# Editing a minibinder against a DUF2267 domain-containing protein

The surface this minibinder covers is mostly helical and rich in leucine and valine, with scattered charged side chains and a stretch of loop. It belongs to a DUF2267 domain-containing protein from Alphaproteobacteria, possibly one domain of it.

Target: MDVQDIVNTVSQKAGLDQATTEKVVGTIFSVLEHEAEGTSASSFFAKIPGADALAQKYDVMAAPAGGGGGFLSSLQGALGGVLGEKAGALVNGLAALKASGLDLAQIQKAGETLVQQAEAAAGPDLTNQVLGSVPSLKSHLGLG

Starting binder: SEEEEEVDAIAIAEGVALAKRLLKKAKSPRTRFIYTFKAITYAIDLRDELMEELEKRRKKKNN

Here is the predicted structure of the unmutated complex.
């Protein structure tokens, strides 16, 4: 299963066009690449041919200054105390998805489908390990 | 401008408050990802609403 197979399935199940789905998948993978600790993200991407390239295409930290860059940067800093110290990629990625016109239901469906596809491609243990290795998603967030 | 910075500050504060409430309940990586997304979306939407209100206020003052 390569990244294009995953994009096709997410597109179908979330009801998003191909370009939007590519952005969703690439953005989420970019967040994982930037924020996952240890080697779990590298192992995860090795199971999905093309995932690393797609993450680089939609690199959430490569954005130049846009009109809203100051707001997003400040939001990132403020959420750091709640989400963990390395929430910048997550905030930038989620802002980009919102700016693409996705509503919460679409984002929830796309994210859920992507996790299901990742579990099929890389196995549930590695997939959960990658998600758990992101500081903004670890147990410290459960105490908020 | 200072007014736009105030809008940003309000939206950020409300987004953080929502994140705190939602992330208390998030016990799995999947749920935390979803609730993080929701809090950020709320902050962005609120900023847009407050910017609209600011522009309306500026029009009233200029008239």
């Amino acid at each position: 299963m390569d990244v294009q197979d995953i994009v096709n399935t997410v597109s179908q199940k979330a009801g998003l066009d191909q370009a939007t789905t590519e952005k969703v998948v690439g953005t989420i993978f970019s967040v994982l690449e930037h924020e996952a600790e240890g080697t779990s993200a590298s192992s995860f991407f090795a199971k999905i041919p093309g995932a690393d390239a797609l993450a680089q295409k939609y690199d959430v930290m490569a954005a130049p200054a846009g009109g809203g860059g100051g707001f997003l940067s400040s939001l990132q800093g403020a959420l750091g105390g709640v989400l963990g110290e390395k929430a910048g990629a997550l905030v930038n990625g989620l802002a980009a998805l919102k700016a693409s016109g996705l509503d919460l239901a679409q984002i929830q469906k796309a994210g859920e489908t992507l996790v299901q596809q990742a579990e099929a491609a890389a196995g549930p243990d590695l997939t959960n390990q990658v998600l758990g290795s992101v500081p903004s998603l670890k147990s410290h967030l459960g105490l908020g | 401008s200072e007014e736009e910075e105030e809008v940003d500050a309000i939206a950020i504060a409300e987004g953080v408050a929502l994140a705190k409430r939602l992330l208390k309940k998030a016990k799995s990586p999947r749920t935390r990802f979803i609730y993080t997304f929701k809090a950020i979306t709320y902050a962005i939407d609120l900023r847009d609403e407050l910017m609209e209100e600011l522009e309306k206020r500026r029009k009233k003052k200029n008239n």

The binder's first helix lies along the target from F71 to V82. Its second covers hydrophobic target residues such as L94 and L104, and forms salt bridges with target K98 and E119. Nothing here is measured: structures and binding effects alike are a model's presumably reasonable guesses. Each step edits the best binder so far, called the reference.

1. What happens with I34F and K59R? The pair is predicted to improve binding and becomes the reference. Where I34 meets target Q108, the larger phenylalanine lies against target G111, E112 and V115, plausibly using the room that glycine leaves. Position 59 has no lasting contact either way, so the ring is the likelier cause, though it is not tested alone.

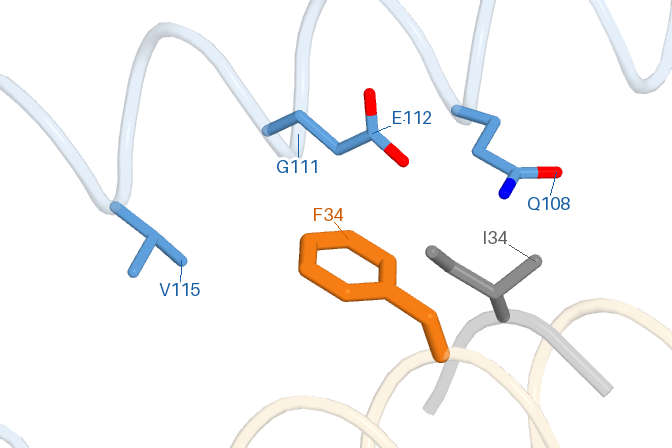
I34F beside target Q108, G111, E112 and V115, with the old side chain gray, the new one orange and target residues blue. The close-ups each come from a single predicted structure, whose polar contacts are dashed; only those that persist from model to model count as bonds in the text.

2. How do G15I and P29L fare? They score far below the reference, and the binder cannot be placed reliably. Beforehand, G15 grazes target L79, and P29 rests on target L131 and G132. Added bulk at either site may crowd the interface.

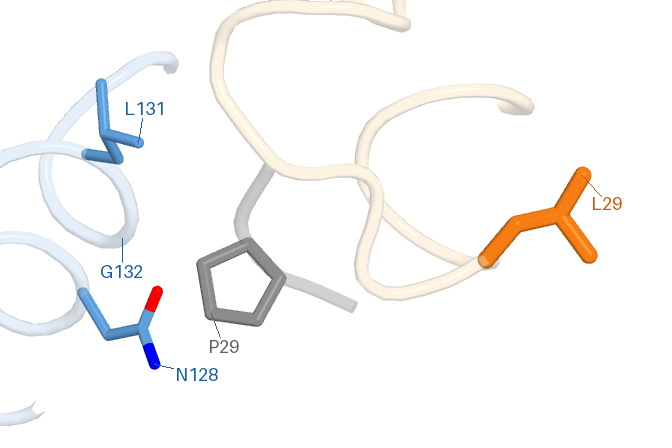
P29L laid onto the earlier design's pose, near target N128, L131 and G132.

3. What about P29H with I40S? The calculation strongly disfavors them and finds no dependable binding arrangement. I40 normally sits among target L79, L83, L90, V91 and L94, an oily cluster that a small polar serine would probably fill poorly. Histidine beside target L131 may also cost something.

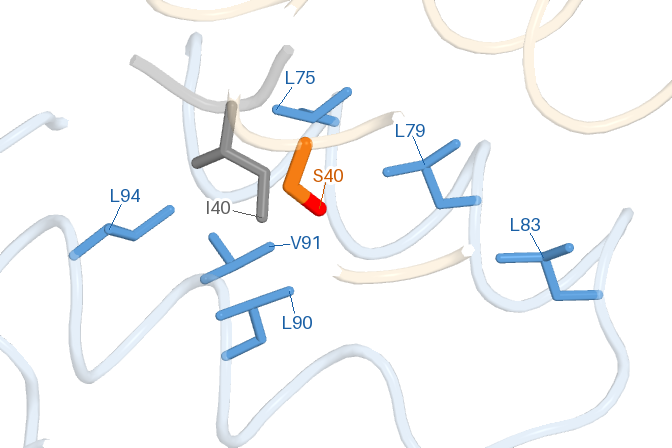
I40S among target L79, L83, L90, V91 and L94.

4. Where do I44Q and R47M lead? Their predicted effect is strongly negative, leaving the binder's position uncertain. In the reference, I44 touches target L72 and A95, while R47 leans on target F71. Glutamine's amide may suit that nonpolar patch badly, but the edits cannot be separated.

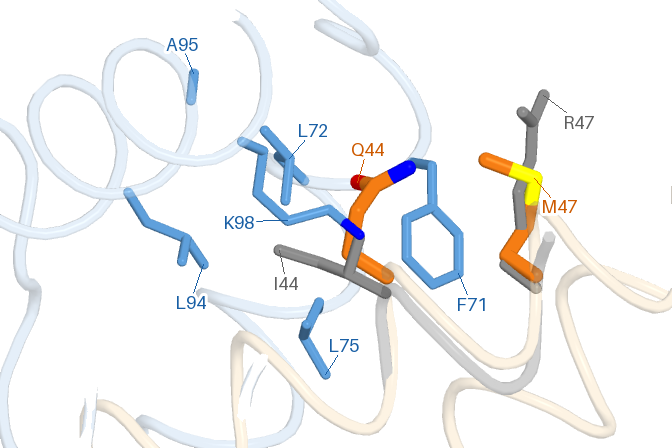
I44Q and R47M near target F71, L72 and A95.

5. What do L23E and R32K do? They score below the reference. R32 hydrogen-bonds to the backbone of target G132 and touches target P135, whereas lysine only brushes target S136. E23 reaches target L137, but a charge against leucine is probably poor compensation. Binder V16 also loses target L79.

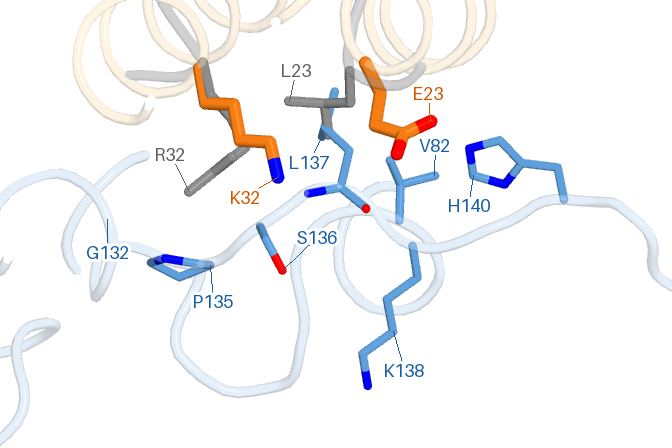
R32K and L23E near target G132, P135, S136 and L137.

6. Suppose the edits are V16P and A43N? They are predicted to impair binding severely, and no trustworthy complex emerges. V16 ordinarily covers target A78 and L79, and A43 meets target L75. Proline probably disturbs the first helix, while asparagine brings a polar group up to a leucine.

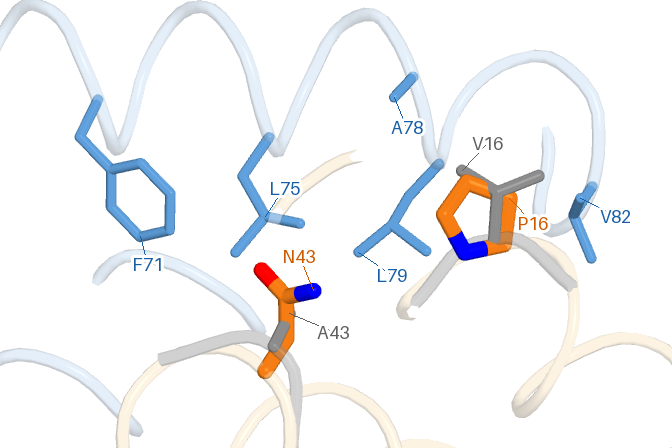
V16P and A43N beside target L75, A78 and L79.

7. How does F34K with A43Y compare? It scores far below the reference, with no reliable placement. Lysine removes the ring that covers target G111, E112 and V115, and tyrosine may be too large for alanine's place against target L75. Either could be responsible.

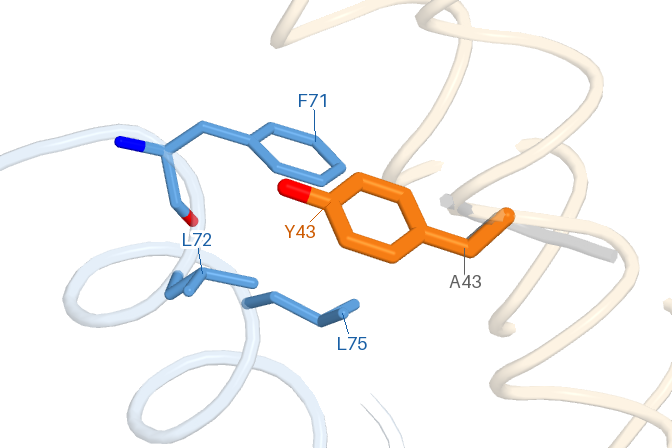
A43Y laid onto the earlier design's pose, near target F71, L72 and L75.

8. What follows from A19S and F34Y, each adding a hydroxyl? The predicted effect is negative. Position 19 still skims target L79 and V82, while tyrosine keeps target E112 and V115 but loses G111. Binder V16, F33 and F37 also lose leucine contacts, suggesting a looser fit overall.

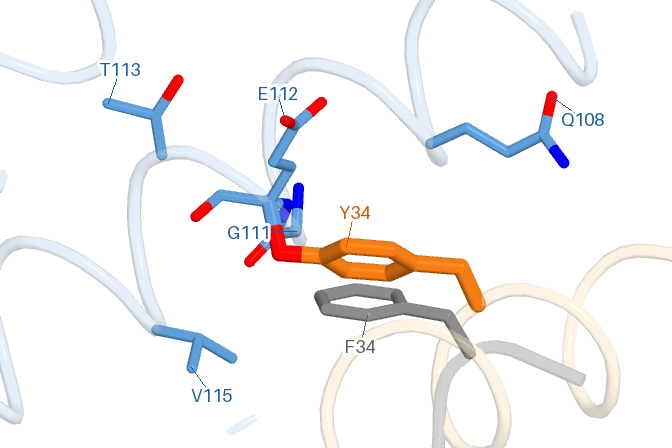
F34Y beside target G111, E112 and V115.

9. And R32V with T36L? They score about level with the reference, which stays. Valine trades the hydrogen bond to target G132 for contact with target L137 and L141. Leucine keeps target L83 and exchanges target P135 for L90. These gains may simply offset the losses, which extend to binder V16 and F33.

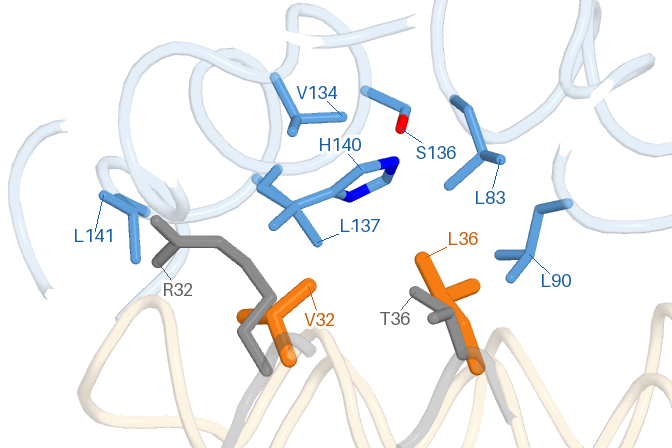
T36L and R32V near target L83, L90, L137 and L141.

10. What comes of A11R and K38L? They are strongly disfavored by the calculation, which cannot settle how the chains meet. In the reference, A11 sits against target F71 and K38 against target L104. A long, charged arginine may not fit alanine's space, though leucine's share is unknown.

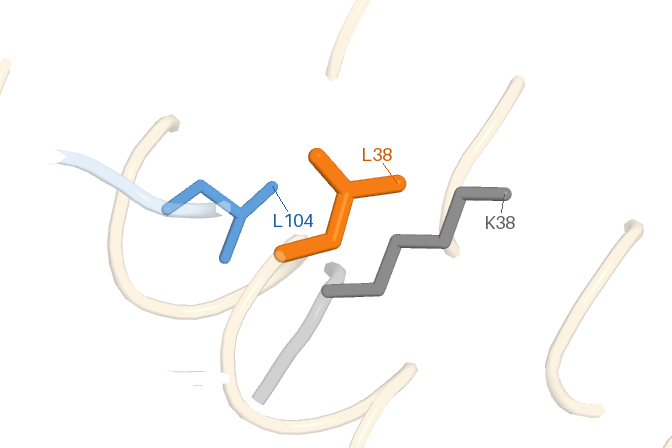
K38L beside target L104.

11. What if P29A accompanies F37I? This design scores above the reference and replaces it. Alanine keeps target L131 but releases G132, and isoleucine keeps target L90 and L94 but releases I28 and I107. Meanwhile binder T36 gains target L90, and binder I44 gains target L94. Smaller side chains may let the helix seat better, although the contacts alone do not explain the gain.

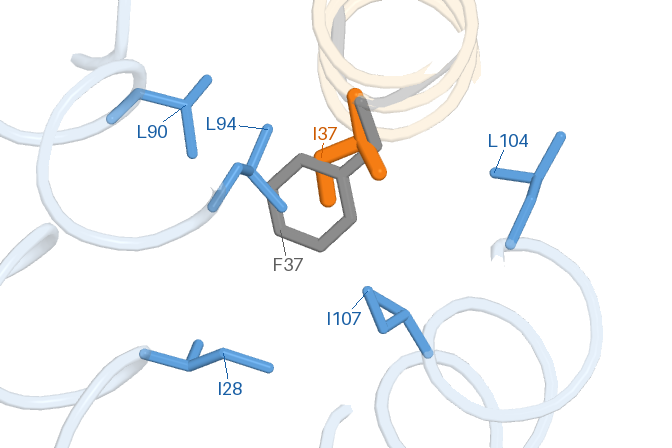
F37I near target I28, L90, L94 and I107.

12. How do D8E and F33Y turn out? Their predicted effect is strongly negative. Position 8 stays on target F71, but the ring at 33 leaves target L131 and V134 for L137, and binder I37 loses target L90. The added hydroxyl may be unwelcome in that hydrophobic site.

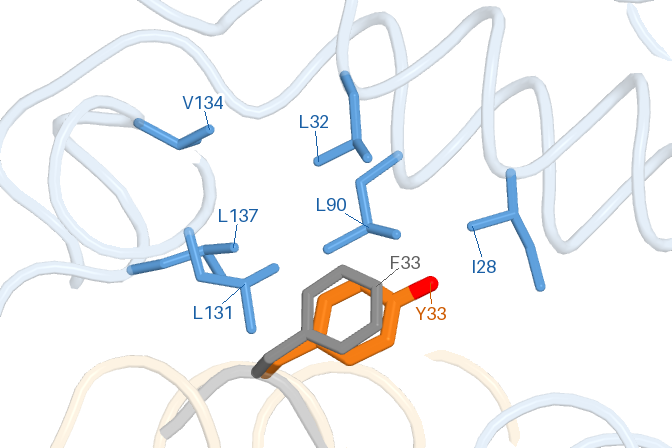
F33Y among target L90, L131, V134 and L137.

13. What should we expect from K38R and T41V? They are favored by the calculation, and both are carried forward. Position 38 remains only loosely in touch with target L104 and Q108. Valine replaces threonine's hydroxyl with a methyl, keeping target K98 and L104 and adding L94, which plausibly suits these greasy surroundings better.

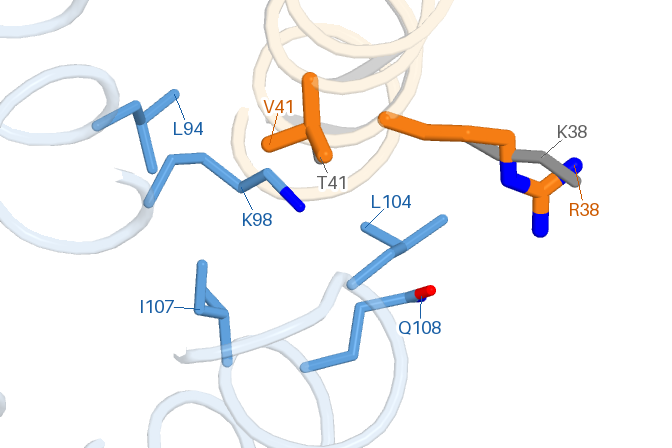
T41V and K38R near target L94, K98, L104 and Q108.

14. Where do F33M and R47E land? They score far below the reference. Methionine keeps target L131 and swaps V134 for V115 and L137, while binder F34 loses target V115 and binder I37 loses target L90. The flexible chain may unsettle its neighbors. E47 still touches target F71, though its reversed charge could matter too.

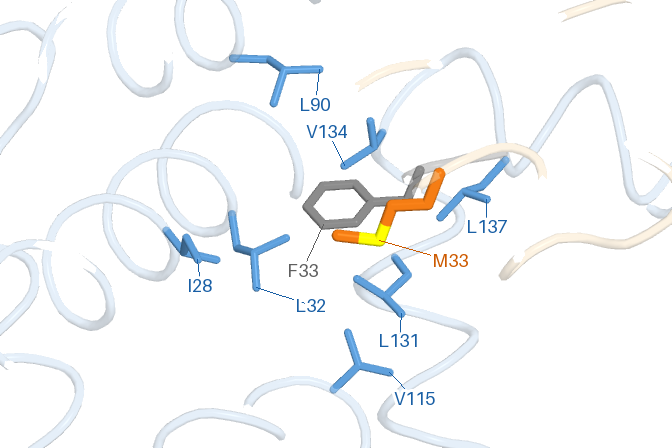
F33M near target V115, L131, V134 and L137.

15. What about I12F and L23I in the first helix? They are predicted to impair binding. Phenylalanine keeps target L75 but gives up F71 and S74 for A78, while I23 reaches target L137, L141 and L143. Binder V16 and K20 lose their hold on target A78, L79 and V82, suggesting that the helix shifts.

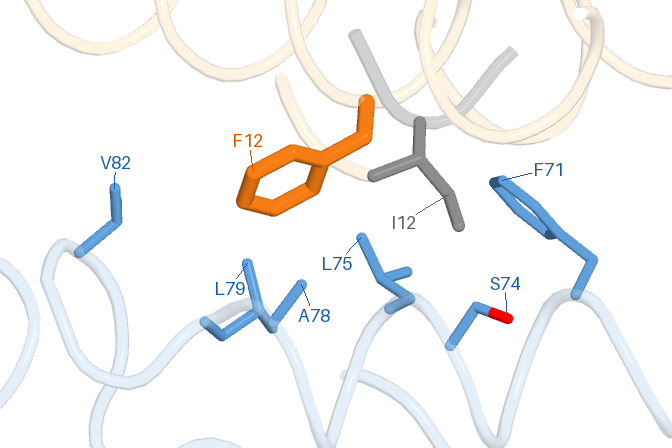
I12F beside target F71, S74, L75 and A78.

16. How does the design respond to A19N and R38W? The predicted effect is negative. Both side chains make firmer contact, asparagine with target L79 and tryptophan with target L104. Yet binder T36 loses target L83 and binder I37 loses target L90, so central packing may be paying for those gains.

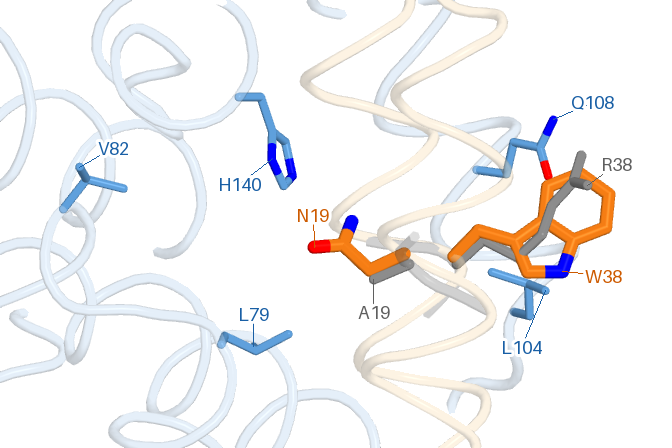
A19N and R38W near target L79, V82, L104 and Q108.

17. What do R38S and I40Y bring? The calculation disfavors them. Serine hydrogen-bonds to target Q108, and tyrosine keeps isoleucine's partners while adding target L75, L83 and a hydrogen bond to target E85. Binder I44 loses target A95, but otherwise the contacts do little to explain the result.

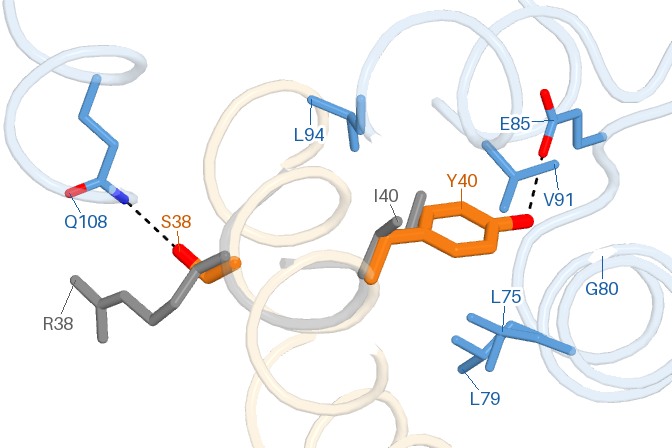
I40Y and R38S near target L75, L79, E85 and Q108.

18. Suppose K20I is paired with F34Y? The pair is predicted to impair binding greatly, with no credible bound arrangement. In the reference, K20 lies on target V82 and F34 on target G111, E112 and V115. Tyrosine also appears in the milder setback of step 8, so K20I may add harm, although the reference has changed since.

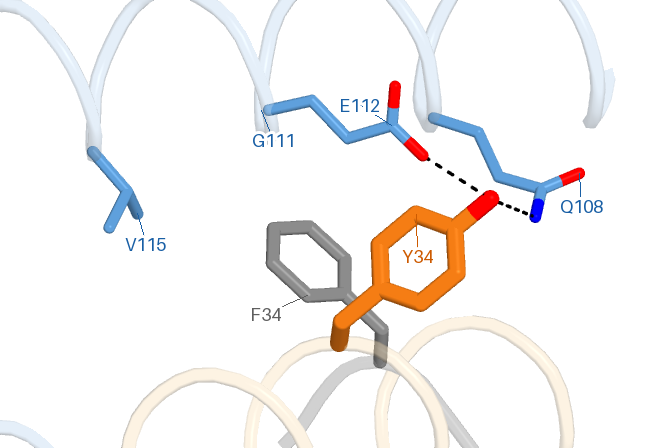
F34Y near target Q108, G111, E112 and V115.

19. What happens with D8E and T36I? Predicted binding is essentially unchanged, and the reference stays. E8 keeps target F71, and isoleucine adds target P135 to L83 and L90, while binder I37 loses target L90. Since D8E is tolerated here, F33Y looks the likelier culprit in step 12.

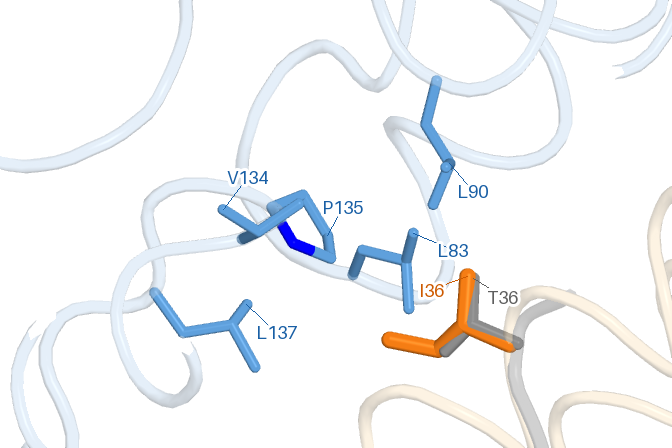
T36I beside target L83, L90 and P135.

The best design is the one from step 13, which scores far above the start and has a confidently predicted interface. It carries P29A, I34F, F37I, K38R, T41V and K59R.

Final binder: SEEEEEVDAIAIAEGVALAKRLLKKAKSARTRFFYTIRAIVYAIDLRDELMEELEKRRRKKNN

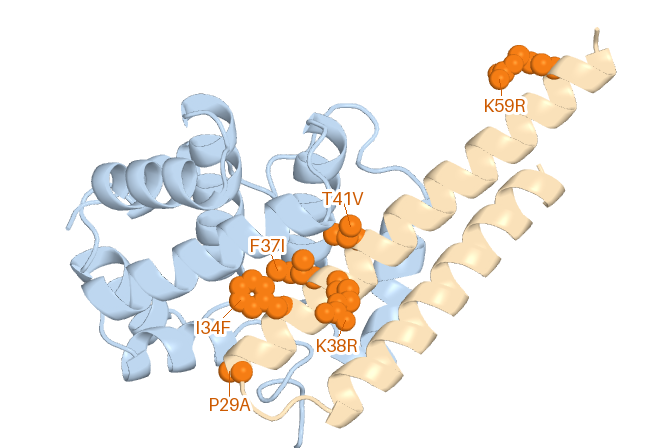
The final complex, with the target pale blue, the binder pale orange and the side chains that differ from the start as orange spheres.

What, then, does this target want? The predictions favor a closely fitted hydrophobic face on the binder's second helix. Branched aliphatic side chains at I37, I40, V41 and I44 cover the patch around target L90, L94 and A95. Phenylalanine is preferred at 33, against target L131 and V134, and at 34, over target G111 and V115. Binder R30 and D45 supply salt bridges to target E119 and K98, while I12 and V16 hold the first helix along target F71 to L79. Positions 8, 32 and 36 appear to allow some variation.

Because the edits come in pairs, each preference is an inference. With that caution, the predictions favor keeping binder positions 11, 15, 29 and 43 small. They argue against polar groups on the hydrophobic face, hydroxyls on the two phenylalanines, proline within the first helix, and large rings that gain contacts at their neighbors' expense.